Nanobody design against bacterial Archease

The target was bacterial Archease: MSSAASPKRYEQLEHSGDIRIKVFGESLKNLYVNAGYALFDIITDAEKIKSELAETVEASGNDREELIVNWLSELNYLYLTERKIFNKFEIDRLTETELSATAIGEKFNPRHHKLKKEIKAVTFHDLEIQQRAKHWETKIVFDI

The starting nanobody, numbered sequentially along its chain, was: EVQLVESGGGLVQAGGSLRLSCVASGITVRTSFLAWYRQPPGNERDWVATIFRDMILYADSVKGRFTVSRDNAKNTLYLQMNSLEPEDTATYYCWDYKNEIWGQGTLVTVSS

Backbone model:
């Protein structure tokens, strides 16, 4: 009897220059969660992030696409300004234009965390959130 | 006044089990961000597990062996430790994130 594979959160797509990924979710909430995870897995090794602090994150936008960009940009801003890294997310409220979540993680410490990439910006390039038969997906392009 | 009091530590042989308790006053265990840490002899305090709302999160070194739970009526946080190894020897602390309060700790010694 074969074991079931764990659901994939994201995959990196080939691209020169910028970082391009495809994010998957069983639900729209799960898509936003997996996008957040992917952001910190690009920055460092998200699997190794400890659960030592919590941050409430609010975001808004005019549609789902702007909302996911603003969500990821708020998370990236917390890394850039406060060196907070996250690998667990609980979305408390999600509409097409509003998001409230609790992000769980720790402070980045170069003695324990490897910096893989820094992300300058989350872009709208190729961004289109799509519902497929059994899942949600989107492409996301990060400017480094 | 916020207080956290750990108990349940002791000497146990490798492969054995212990359950630690952390009795809280001045905070509500059900809604608090609480964690277990441990400090091995001569080493730094290290994160073990966190409980917050419906999330229970574990350090890799203890996953599958340790279980966090709480009893809201007794305002008590628990750490069930199974399959103990000598490397688990440490003073165990509970910690309240919001108030930055530590308990006094309870010593766990695992003999081979």
């Amino acid at each position: 009897m074969s074991s079931a594979a764990s659901p994939k959160r994201y995959e990196q797509l080939e691209h020169s220059g910028d970082i391009r990924i495809k994010v998957f979710g069983e639900s729209l909430k799960n898509l936003y969660v997996n996008a957040g995870y992917a952001l910190f897995d690009i920055i460092t090794d998200a699997e190794k992030i400890k659960s030592e602090l919590a941050e409430t994150v609010e975001a808004s936008g005019n549609d789902r696409e702007e909302l996911i960009v603003n969500w990821l940009s708020e998370l990236n801003y917390l890394y850039l300004t406060e060196r907070k890294i996250f690998n667990k997310f609980e979305i408390d409220r999600l509409t097409e234009t509003e998001l409230s979540a609790t992000a769980i993680g720790e402070k980045f410490n170069p003695r324990h965390h490897k910096l893989k990439k820094e992300i300058k910006a989350v872009t709208f390039h190729d961004l289109e959130i799509q519902q497929r038969a059994k899942h949600w997906e989107t492409k996301i392009v990060f400017d480094i | 006044e916020v207080q956290l009091v750990e108990s349940g530590g002791g000497l146990v042989q490798a492969g054995g089990s212990l359950r630690l308790s952390c009795v809280a006053s001045g905070i509500t265990v059900r809604t608090s961000f609480l964690a277990w840490y441990r400090q091995p002899p001569g080493n730094e305090r290290d994160w073990v597990a966190t409980i917050f709302r419906d999330m229970i999160l574990y350090a890799d070194s203890v996953k599958g062996r340790f279980t966090v739970s709480r009893d809201n009526a007794k305002n008590t946080l628990y750490l069930q430790m199974n399959s103990l190894e000598p490397e688990d020897t440490a003073t165990y602390y509970c910690w309240d994130y919001k108030n930055e309060i530590w308990g006094q700790g309870t010593l766990v010694t695992v003999s081979s």

All structures and binding effects reported here came from computation, and none was measured.

The first mutant combined F52L and E100K. In the binder, CDR2 Phe52 only grazed the target's Thr102 and Ile104, and CDR3 Glu100 had no lasting contact. The predicted effect of the pair was weaker binding. The mutant could not be placed reliably on the target, which such sparse original contacts did not explain.

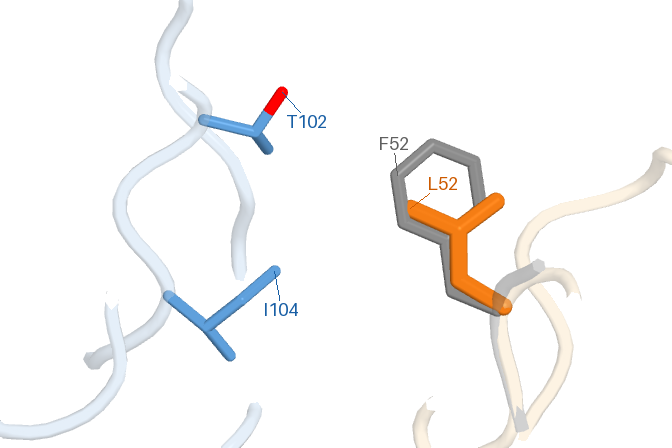
F52L overlaid on the parent's pose near Thr102 and Ile104, with the old side chain gray, the new one orange and target residues blue. The close-ups each come from a single predicted structure, whose polar contacts are dashed; only those that persist from model to model count as bonds in the text.

F52L was next paired with L57M, also in CDR2, where Leu57 lay against the target's Ser51 and Lys88. Predicted binding after these changes was weaker. The binding mode was again uncertain. Flexible methionine may have fitted that surface less well, but neither change was tested alone.

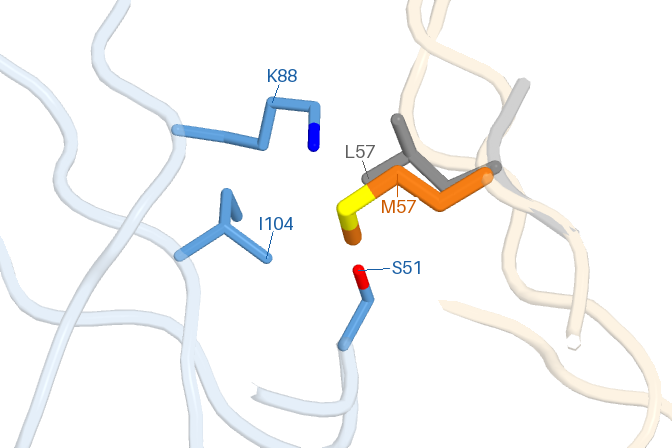
L57M overlaid on the parent's pose near target Ser51, Lys88 and Ile104.

Another CDR2 mutant carried D54S and L57F. Asp54 had no steady partner, while Leu57 rested on target Ser51 and Lys88. Once these were introduced, the nanobody was predicted to bind much more tightly, and this became the parent sequence. Ser54 stayed free, whereas Phe57 kept both contacts and reached target Ile104, suggesting that the larger ring covered more nonpolar surface. The binder's Tyr37 also gained a hydrogen bond to target Glu52, although its Asp60 came near the like-charged target Glu47. The two changes shared the credit.

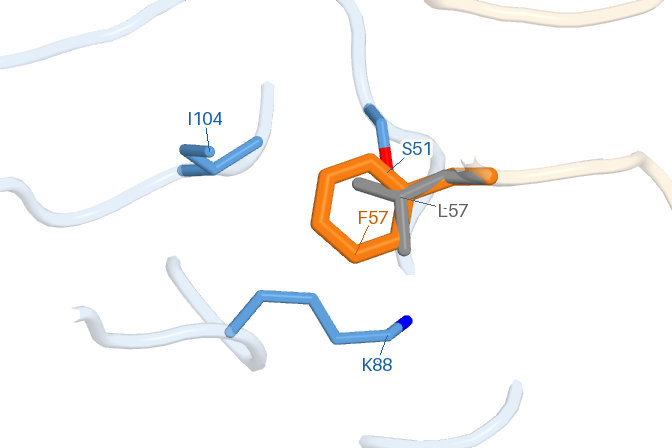
L57F beside target Ser51, Lys88 and Ile104.

F33I and M55H followed. CDR1 Phe33 sat on the target strand at Glu52, Leu53 and Ala54, and CDR2 Met55 lay against target Glu90 and Ile104. The expected result was much weaker binding. The nanobody shifted its pose, with Ile33 touching target Ser51, Glu52, Leu53 and Ile104, and His55 holding no steady contact. Either replacement could have unsettled the original fit.

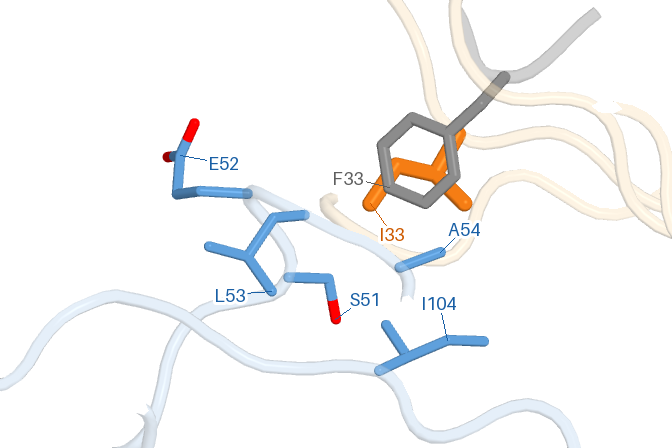
F33I among target Ser51, Glu52, Leu53, Ala54 and Ile104.

F33I was then made alone, removing the ring that covered target Glu52, Leu53 and Ala54. Computed binding after this change was far weaker. No dependable pose emerged. A smaller, branched side chain probably could not replace the flat aromatic face against this strand.

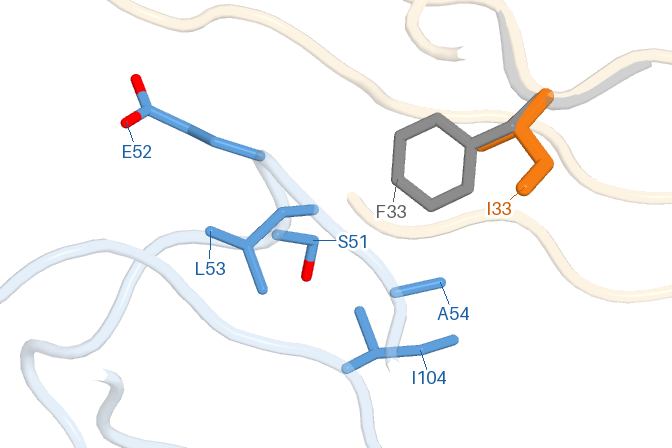
F33I overlaid on the parent's pose along target Ser51 to Ala54, with Ile104.

The next mutant joined F33L to Y97R. Phe33 covered that same strand, while CDR3 Tyr97 touched target Leu53 and hydrogen-bonded to the backbone of Ala54. With both introduced, the nanobody became a much weaker binder in the prediction. Its placement was unresolved. Losing the ring at 33 may have been enough, though a charge beside nonpolar Leu53 could have added to the cost.

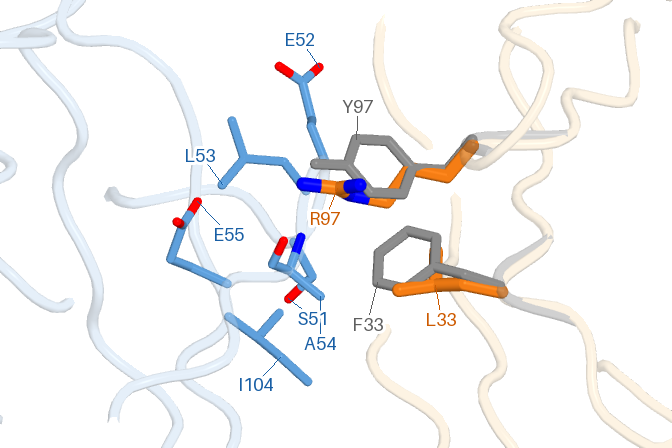
Y97R and F33L overlaid on the parent's pose near target Ser51 to Glu55 and Ile104.

F52L was then combined with Y97Q. Phe52 brushed target Ala54, Thr102 and Ile104, and Tyr97 held Leu53 and the Ala54 backbone. The predicted effect was stronger binding, and the mutant became the parent sequence. Leu52 and Gln97 reproduced the old contacts, so neither site seemed to need a ring. The binder lost Tyr37's hydrogen bond to Glu52, Asp46's salt bridge to Lys50 and Met55's contact with Ile104, leaving the gain unexplained by the contacts.

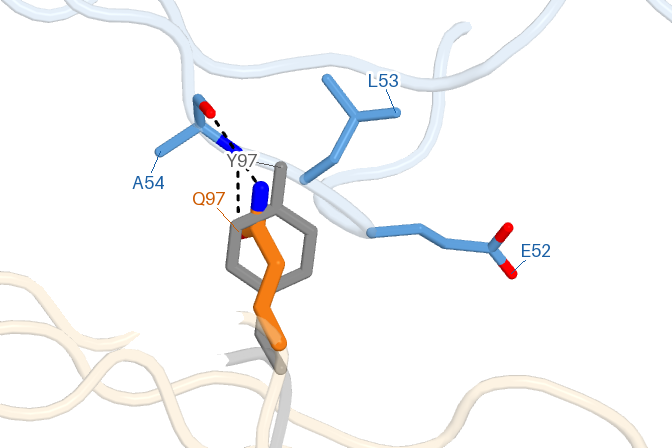
Y97Q beside target Glu52, Leu53 and Ala54.

W95Y and Q97R altered CDR3, where Trp95 skimmed target Glu52 and Gln97 engaged Leu53 and the Ala54 backbone. Modelled binding afterwards was much weaker. No convincing complex formed. Arginine at 97 had now accompanied two large losses and may have suited this uncharged spot poorly, but both times another change came with it.

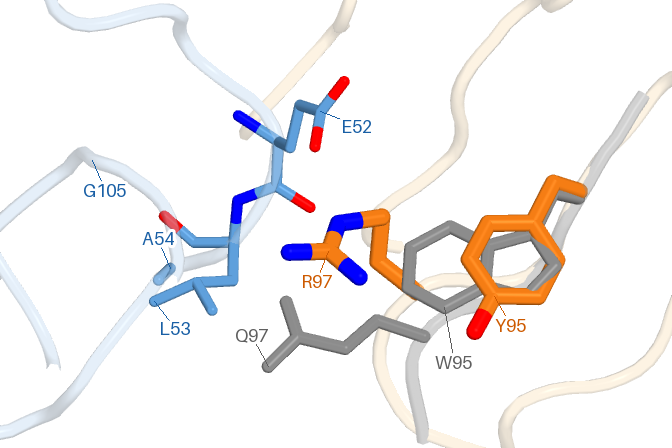
Q97R and W95Y overlaid on the parent's pose near target Glu52, Leu53, Ala54 and Gly105.

T50A came with F57L. CDR2 Thr50 hydrogen-bonded to the backbone of target Ser51, and Phe57 spanned Ser51, Lys88 and Ile104. Once these were made, the nanobody was expected to bind far more weakly. Its pose was uncertain. Alanine lacked a hydroxyl and leucine offered less surface, so two neighbouring supports may have weakened together.

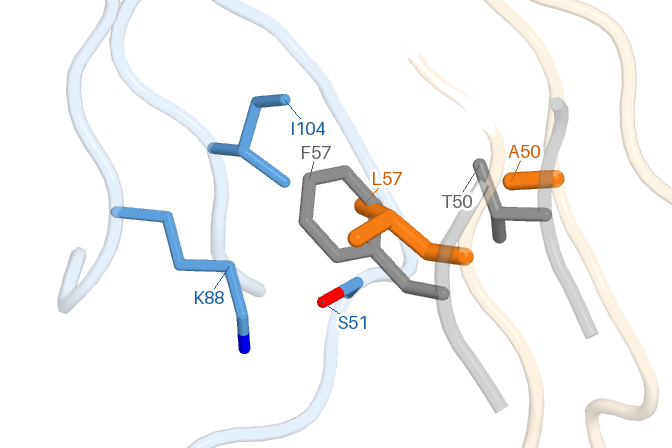
F57L and T50A near target Ser51, Lys88 and Ile104.

F57E alone replaced the ring lying on target Ser51, Lys88 and Ile104. Its computed effect was weaker binding. Glu57 still touched Ser51 and Lys88 and formed a salt bridge with the lysine, but no longer reached Ile104. The binder's Met55 traded target Glu90 for Ile104. The new charge pair apparently did not repay the lost nonpolar packing.

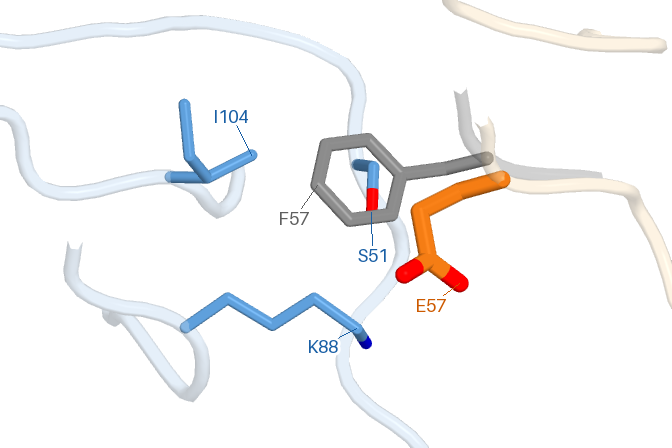
F57E beside target Ser51, Lys88 and Ile104.

T50L and F57D revisited Thr50, bonded to the target's Ser51 backbone, and Phe57, resting on Ser51, Lys88 and Ile104. Predicted binding after the pair was far weaker. The model found no reliable arrangement. Leucine brought bulk without a hydroxyl, and aspartate was short and charged, so both plausibly contributed.

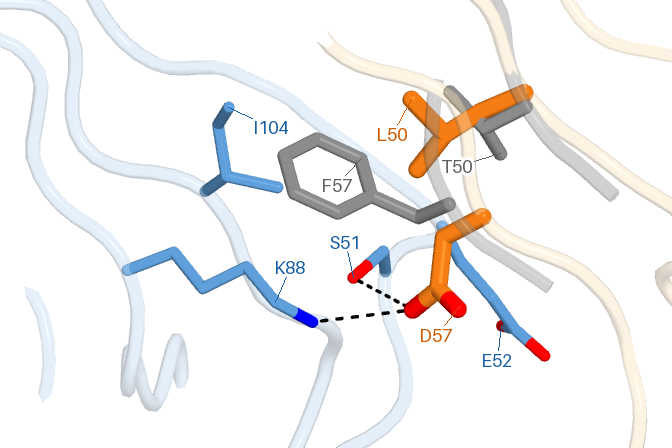
F57D and T50L near target Ser51, Glu52, Lys88 and Ile104.

L52Y and M55S changed Leu52, in light contact with target Ala54, Thr102 and Ile104, and Met55, which lay against Glu90. With these introduced, the nanobody was modelled as a much weaker binder. Tyr52 packed on Ala54, and Ser55 hydrogen-bonded to Glu90. An exposed hydrogen bond may have been a poor exchange for methionine's packing, though the tyrosine could also have been responsible.

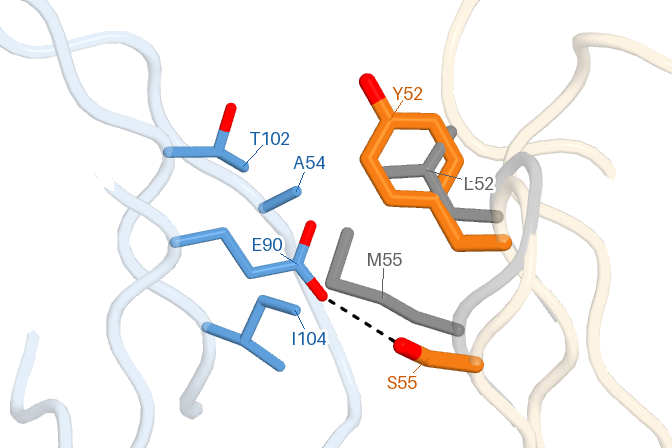
L52Y and M55S near target Ala54, Glu90, Thr102 and Ile104.

L52M was paired with R53Q. Leu52 made the same light contacts, while CDR2 Arg53 formed a salt bridge with target Glu90 and a hydrogen bond to Thr102. The expected effect was much weaker binding. The pose could not be established. Removing a positive charge beside the acidic Glu90 and Asp92 was a plausible cause, although it was not isolated.

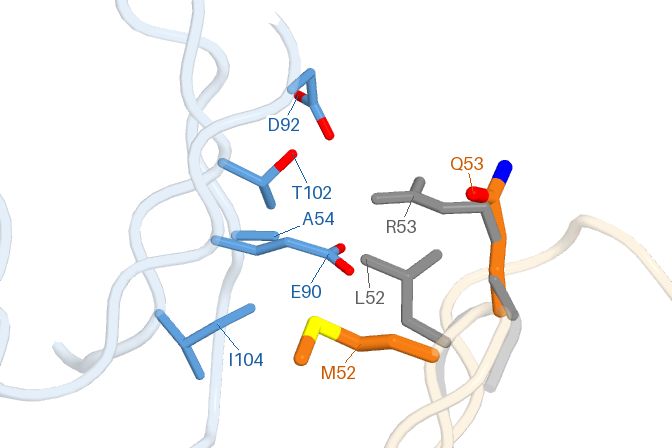
R53Q and L52M overlaid on the parent's pose near target Ala54, Glu90, Asp92, Thr102 and Ile104.

T50S removed a methyl group from Thr50, the hydrogen-bond partner of the target's Ser51 backbone. Computed binding after this change was stronger, and it was carried into the parent sequence. Ser50 kept the bond, and the binder's Tyr37 regained its hydrogen bond to target Glu52. The smaller side chain may have let the surfaces settle together while preserving the hydroxyl.

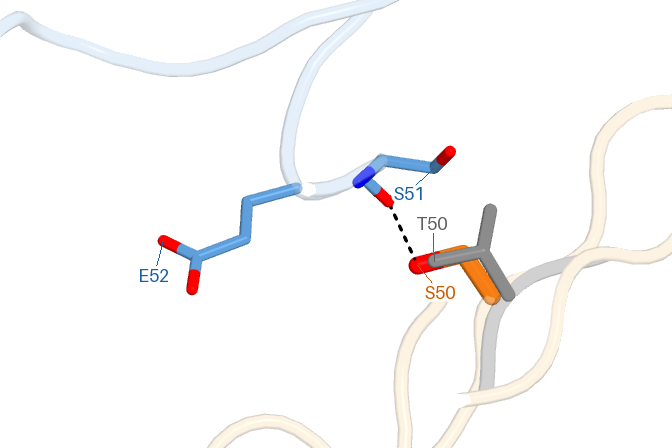
T50S beside target Ser51 and Glu52.

F57N was combined with Q97Y. Phe57 covered target Ser51, Lys88 and Ile104, and Gln97 contacted Leu53 and the Ala54 backbone. Once both were introduced, the nanobody was predicted to bind far more weakly. No trustworthy pose remained. Tyrosine had been accommodated at 97 earlier, making the small, polar Asn57 the likelier cause.

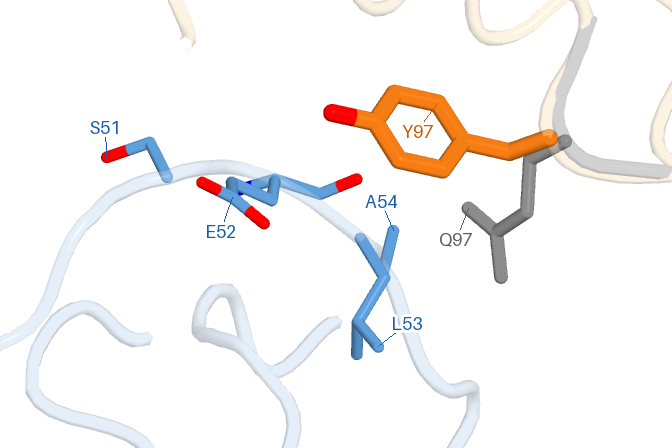
Q97Y overlaid on the parent's pose along target Ser51 to Ala54.

The best design carried T50S, F52L, D54S, L57F and Y97Q, with a confidently modelled interface and much stronger predicted binding than the start: EVQLVESGGGLVQAGGSLRLSCVASGITVRTSFLAWYRQPPGNERDWVASILRSMIFYADSVKGRFTVSRDNAKNTLYLQMNSLEPEDTATYYCWDQKNEIWGQGTLVTVSS

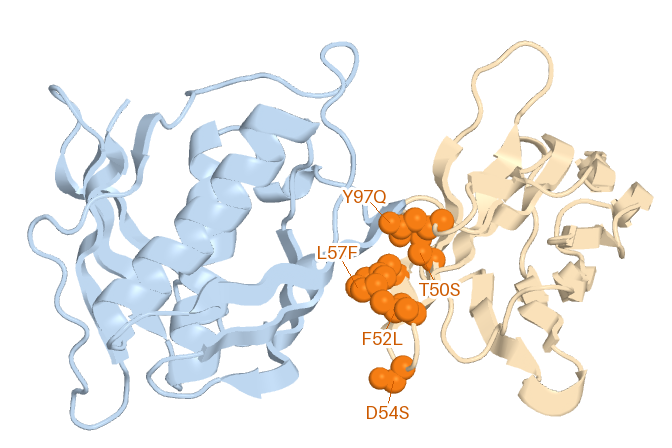
The final complex, with the target pale blue, the binder pale orange and side chains differing from the start as orange spheres.

Overall, the predictions favored a binder that covered the target's Ser51 to Ala54 strand and hydrogen-bonded to its backbone. Single changes supported phenylalanine at binder position 33 on that strand, phenylalanine at 57 over Ser51, Lys88 and Ile104, and a small hydroxyl side chain at 50, preferably serine. Paired changes suggested keeping neutral Gln97 by target Leu53 and Ala54, Met55 against Glu90, and Arg53 near Thr102 and the acidic residues. The binder's framework also contributed, with Trp47 along target Lys50 to Glu52, Tyr37 bonded to Glu52, and Glu44 paired with Arg111.

The predictions disfavored aliphatic replacements at 33 and polar or acidic ones at 57, even when a salt bridge formed. Less certainly, they argued against losing the hydroxyl at 50, the charge at 53 or the methionine at 55, and against arginine at 97.